Designing a minibinder for a bacterial glyoxalase/bleomycin resistance/extradiol dioxygenase family protein

Target sequence: MVTSRQVNMIDFVEFPVRSLEDLAASKAFFAQVFDWPYQDWGDDYADTVHSGLASGLNADSAHRSEQPLVVVFVSDLPAARRRVLAAGGSITREIFAFPGGQRFHFREPGGNELAVWSECQAD

Starting binder: DPEFDRLSPEEQAAVRRYMRRVEAAGSASLSEEDFSMAEFRQSTRGYSPEVVRVAARRVRELRRRR

Co-folded model of the target and the binder:
């Protein structure tokens, strides 16, 4: 189901955790407090699609953000990057590819860092 | 591939479409240093767990052949 993916809408939120021990602790906390059911992906990431917006807990020290990261879905990633710059934002991580898509990070004039992503279109 | 063969025809088609998108993004998209599991899950959210398991295995295999 891809019903949460609408252009220019928040697609999900990534929460950083500092260690595998903290990942387990955060999973238990949110499951206890909000009944969020987590699925594990490898050793250092878990997510849930039952938190209103999908959300994940990222313990990957090489890739995790410093603060909660809001991720917006767009249909044209280079155009979104140009609009971010034109509106006064700054790029904090240049466009990079990953299996199934591309993403970049930016900081808006109010100081918050966000990510933007798009799918790679096929056939 | 017994895991793939057990998928429904719709799920098999989903795996094939996803893998074409991965290949179209080019070899750089397969570098371990450029992404985390979070980005992979971002691109596969909405697929069944069975589709995601097969896709993850094929992405890993494709990386090893590079």
């Amino acid at each position: 189901m891809v019903t949460s993916r609408q252009v220019n809408m928040i697609d999900f939120v990534e929460f950083p955790v500092r260690s595998l021990e903290d990942l387990a602790a955060s999973k238990a906390f949110f499951a206890q407090v909000f009944d969020w059911p987590y699925q594990d992906w490898g050793d250092d990431y878990a997510d849930t699609v039952h938190s209103g917006l999908a959300s994940g807990l990222n313990a990957d020290s090489a890739h995790r953000s410093e603060q909660p990261l809001v991720v917006v879905f767009v249909s044209d990633l280079p155009a979104a990057r140009r609009r971010v710059l034109a509106a006064g934002g700054s790029i904090t991580r240049e466009i990079f590819a990953f299996p199934g898509g591309q993403r970049f990070h930016f900081r808006e004039p109010g100081g918050n860092e966000l990510a933007v992503w798009s799918e790679c279109q096929a056939d | 591939d017994p895991e793939f063969d057990r998928l429904s025809p719709e799920e098999q088609a989903a795996v094939r479409r996803y893998m074409r998108r991965v290949e179209a993004a080019g070899s750089a998209s397969l570098s371990e240093e450029d992404f985390s599991m979070a980005e992979f899950r971002q691109s596969t959210r909405g697929y069944s767990p069975e589709v995601v398991r097969v896709a993850a295995r094929r992405v890993r295999e494709l990386r090893r052949r590079r």

Every structure and binding effect described here was predicted by computation, not measured.

1. The first candidate put phenylalanine in place of the binder's Tyr18, threonine in place of Arg41, asparagine in place of Gln42 and glutamine in place of Arg45. Relative to the start, this was predicted to be highly detrimental to binding. No reliable pose emerged. Both arginines had formed salt bridges with target Asp47, so losing their charges may have contributed.

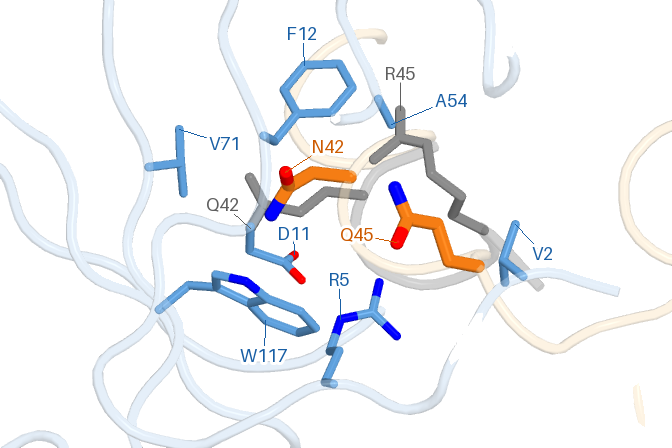
Asparagine at 42 and glutamine at 45 with target Arg5, Phe12 and Trp117; old side chains are gray, new ones orange and target residues blue. Each close-up shows one of several predicted models, with close polar atoms joined by dashes; a bond that most other predictions lack is treated as absent in the text.

2. With tyrosine in place of Ser29 and Phe35, tryptophan in place of Glu39 and proline in place of Arg41, predicted binding fell sharply, and the binder's placement was uncertain. Phe35 and Glu39 had rested against target Phe98, where larger rings might not fit. Proline may also have distorted helix 3.

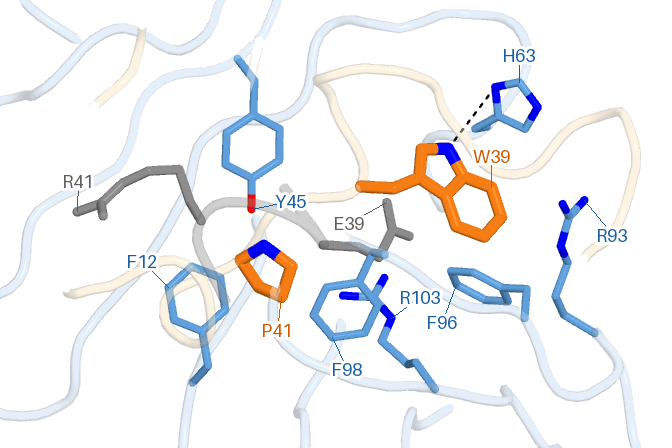
Tryptophan at 39 and proline at 41 with target Tyr45, Phe96 and Phe98.

3. For the candidate with threonine in place of Tyr18, tyrosine in place of Glu33, methionine in place of Phe40 and lysine in place of Ser43, computed binding strength shrank greatly. Again no dependable complex was found. Tyr18 and Ser43 had hydrogen-bonded to the backbone of target Pro99, and Phe40 had packed against that residue, so its surroundings were probably disturbed.

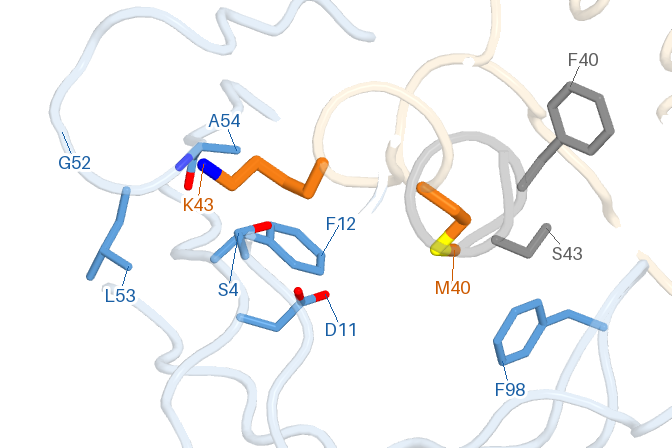
Lysine at 43 and methionine at 40, overlaid on the earlier pose, with target Asp11, Phe12 and Phe98.

4. Lysine in place of Arg20, with aspartate in place of Glu33, was expected to leave the complex about as stable. Both mutations preserved charge at positions without lasting target contacts, and Asp33 only grazed target His63. The starting design was retained.

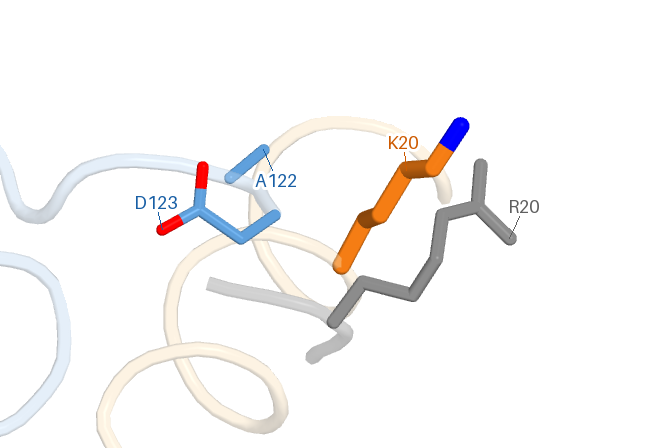
Lysine at 20 with target Ala122 and Asp123.

5. Given leucine in place of Glu39 and phenylalanine in place of Gln42, the binder was predicted to hold the target far more loosely. Its pose could not be settled. Gln42 had packed against target Phe12 and Trp117 while hydrogen-bonding to target Arg103, a polar role that phenylalanine cannot fill.

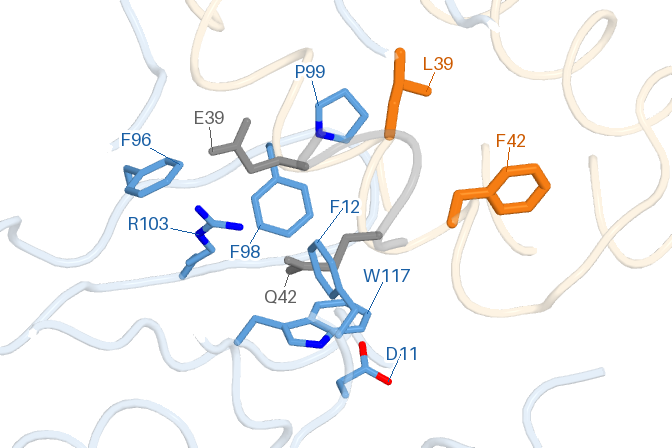
Phenylalanine at 42 and leucine at 39, overlaid on the earlier pose, with target Phe12, Phe98, Arg103 and Trp117.

6. Lysine in place of Arg21, with aspartate in place of Ser43, was likely to be neutral for binding. Lys21 formed a salt bridge with target Glu119, but Asp43 brought a like charge near that glutamate and traded serine's bond to target Pro99 for a backbone bond to target Arg5. These effects may have cancelled, and neither mutation was kept.

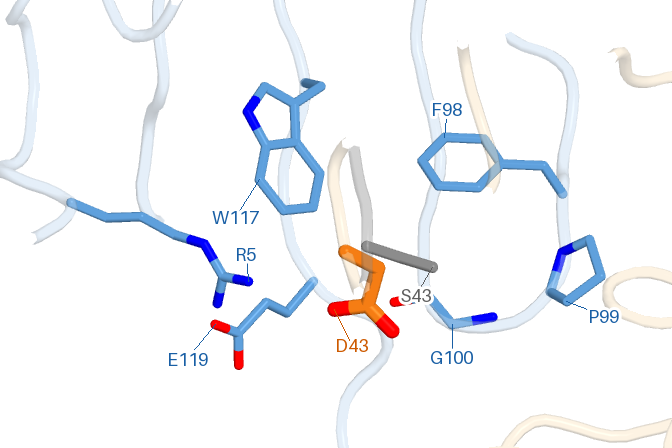
Aspartate at 43 with target Arg5, Trp117 and Glu119.

7. After asparagine went in place of both Asp34 and Glu39, predicted binding improved greatly. In the loop before helix 3, Asp34 had only brushed target His63, whereas Asn34 packed against target Phe96 and hydrogen-bonded to the backbone of target Ala97. Asn39 kept the contact with target Phe98. Neutral amides plausibly suited this aromatic strand better than carboxylates, which are costly to bury. This became the best design so far.

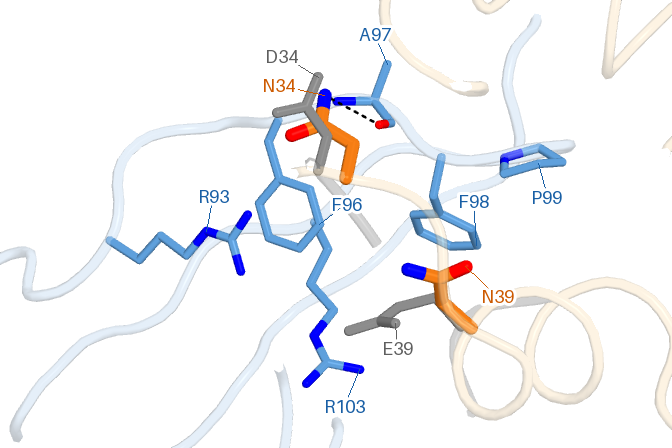
Asparagines at 34 and 39 with target Phe96, Ala97 and Phe98.

8. For the candidate with serine in place of Asn34 and glycine in place of Asn39, modelled binding strength dropped steeply. Ser34 made a backbone bond to target His63 but gave up target Phe96 and Ala97, while Gly39 scarcely reached target Phe98. The shorter residues apparently left the strand poorly covered.

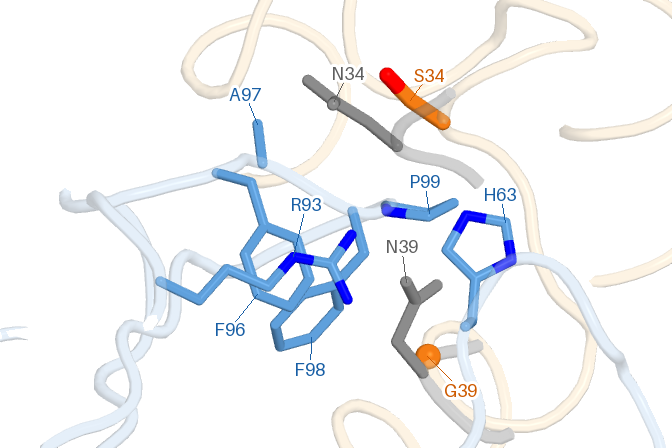
Serine at 34 and glycine at 39 with target His63, Phe96, Ala97 and Phe98.

9. Asparagine in place of Val22, isoleucine in place of Ser29, tryptophan in place of Gln42 and lysine in place of Arg45 were expected to weaken the complex greatly. Trp42 touched more of the target and bonded to its Glu14, but lost the bond to its Arg103. Lys45 switched its salt bridge from target Asp47 to Asp11 and approached the positive target Arg5. Positions 22 and 29 both let go of target Pro99. Broader packing did not appear to compensate.

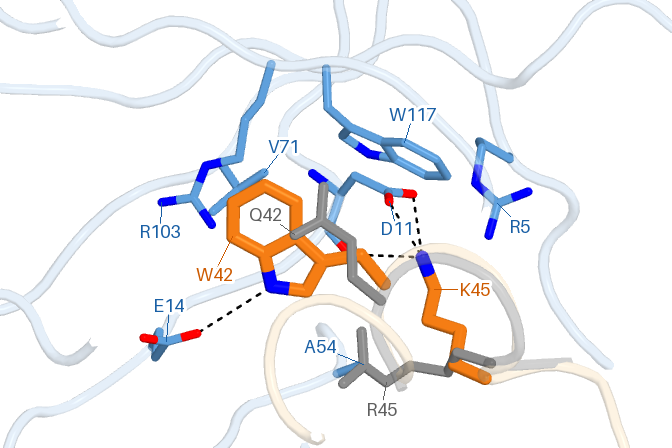
Tryptophan at 42 and lysine at 45 with target Arg5, Asp11, Glu14 and Arg103.

10. With serine in place of both Ala24 and Ala25, the binder was predicted to bind much as before. These helix 2 alanines had lain by target Cys120. Ser24 hydrogen-bonded to the backbone of target Gln121, and Ser25 to that of target Phe98 and Gly100. Such bonds may merely replace bonds to water. The serines were not retained.

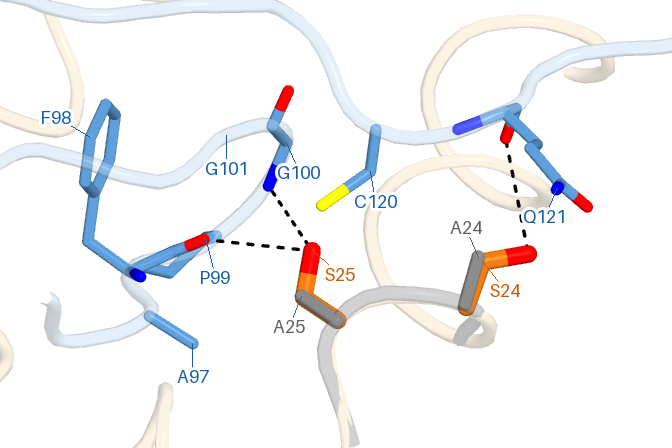
Serines at 24 and 25 with target Phe98, Gly100 and Gln121.

11. Leucine in place of Glu10, threonine in place of Ser36, glycine in place of Asn39 and alanine in place of Gln42 were likely to be very detrimental to binding. No trustworthy pose was obtained. Asn39 and Gln42 had both packed against target Phe98, and shortening them probably hollowed out the interface.

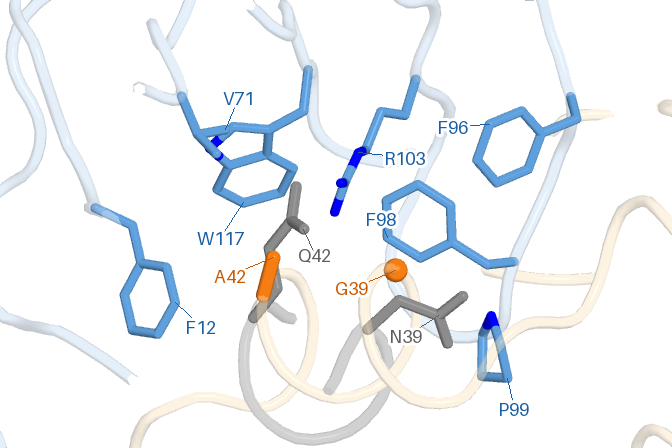
Alanine at 42 and glycine at 39 with target Phe98, Arg103 and Trp117.

12. After leucine went in place of Ala14, Tyr47 and Ala56, and phenylalanine in place of Tyr18, predicted binding improved. Phe18 packed against target Pro99 where tyrosine had hydrogen-bonded to its backbone, so that hydroxyl was dispensable here. None of the leucines made lasting target contact. They may have steadied the binder's fold, but the contacts cannot assign the gain. All four mutations entered the best design so far.

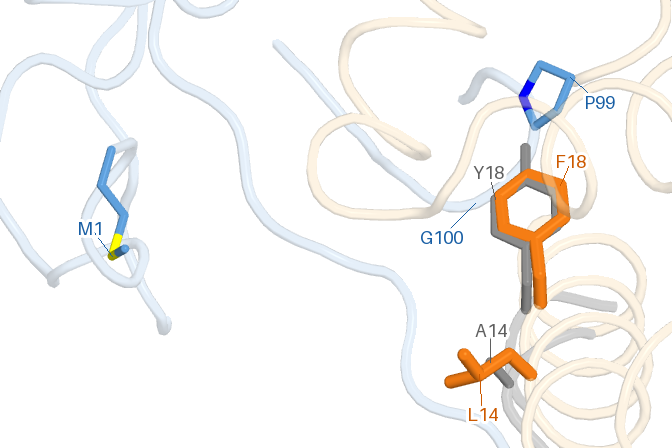
Phenylalanine at 18 and leucine at 14 with target Met1, Pro99 and Gly100.

13. For the candidate with lysine in place of Phe35 and glutamine in place of Ser36, computed binding strength fell far. Gln36 still touched target His63, but Lys35 lost both the packing on target Pro99 and the backbone bond to target His63. A flexible, charged chain seemed a poor substitute for a ring against proline.

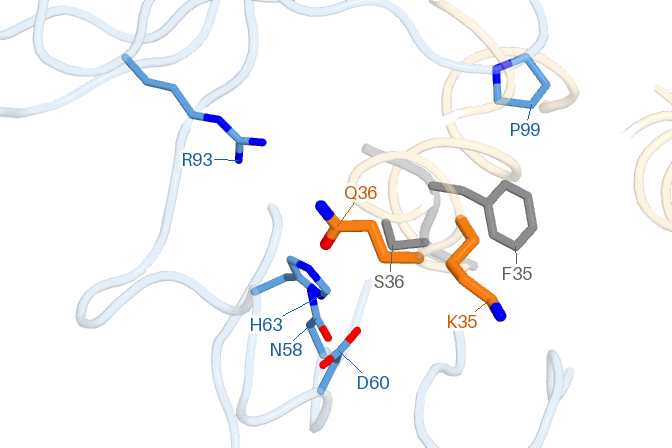
Lysine at 35 and glutamine at 36 with target His63 and Pro99.

14. Glycine in place of Ala24, lysine in place of Ala25, alanine in place of Arg41 and phenylalanine in place of Ser43 were expected to weaken the complex severely. Ala41 still touched target Trp41 and Tyr45 but could not pair with target Asp47, and Phe43 lacked serine's bond to target Pro99. New contacts from Lys25 to target Ala97 and Gln102 apparently did not offset these losses.

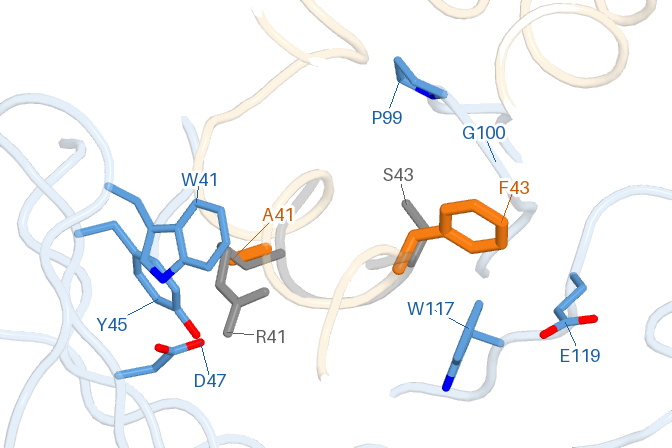
Phenylalanine at 43 and alanine at 41 with target Trp41, Asp47, Pro99 and Trp117.

15. With tyrosine in place of Ala25 and valine in place of Ser43, the binder was predicted to bind more loosely. Tyr25 left target Cys120 to lie around target Gly100 and Gly101. Val43 preserved serine's packing and gained a backbone bond to target Arg5, but had no hydroxyl for target Pro99. Added bulk on either side of this target loop may have shifted the fit.

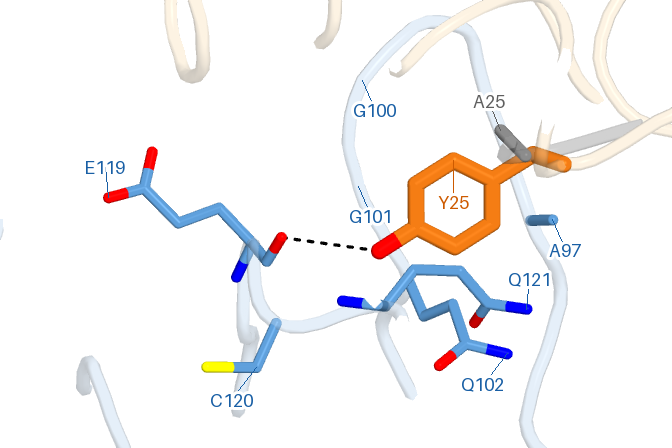
Tyrosine at 25 with target Gly100, Gly101 and Cys120.

16. Histidine in place of Phe35, with isoleucine in place of Met37, was likely to be strongly detrimental to binding. His35 still met target Pro99, and Ile37 still met target Trp41 and Tyr45. Backbone bonds from positions 32 and 35 to target His63 disappeared, hinting at a displaced binder loop, though the contacts explain the size of the drop only partly.

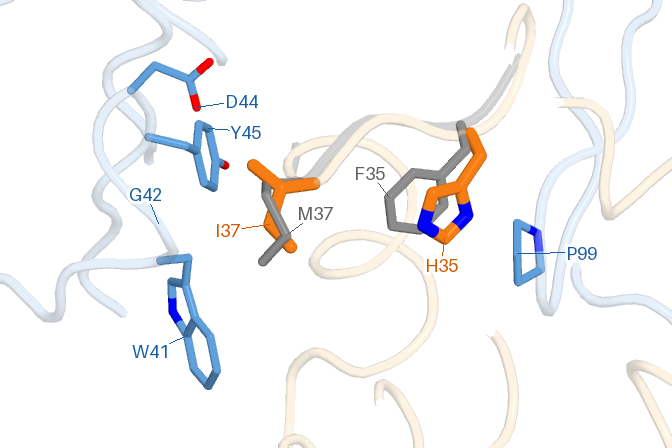
Histidine at 35 and isoleucine at 37 with target Trp41, Tyr45 and Pro99.

The best design overall was candidate 12, predicted to bind far better than the start. It carried Leu14, Phe18, Asn34, Asn39, Leu47 and Leu56.

Final binder: DPEFDRLSPEEQALVRRFMRRVEAAGSASLSEENFSMANFRQSTRGLSPEVVRVALRRVRELRRRR

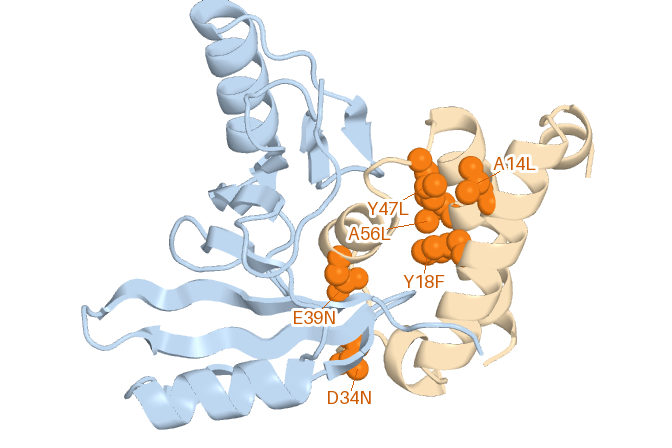
The final complex, with the target pale blue, the binder pale orange and side chains that differ from the start as orange spheres.

Because mutations always came in groups, preferences at single positions remain inferences. The predictions favored surrounding target Pro99 with nonpolar side chains (the binder's Phe18, Val22, Phe35 and Val59) and meeting the target's Phe96 to Phe98 stretch with neutral amides at 34 and 39. They favored glutamine at 42, which packed against target Phe12 and Trp117 while bonding to target Arg103, and arginines at 41 and 45 for target Asp47. Met37 covered target Trp41 and Tyr45, and small residues suited 25 and 43. The predictions argued against bulky side chains at those two positions, glycine or large hydrophobic residues at 39, more polar replacements for Phe35, and giving up the polar links of Arg41, Gln42 and Arg45.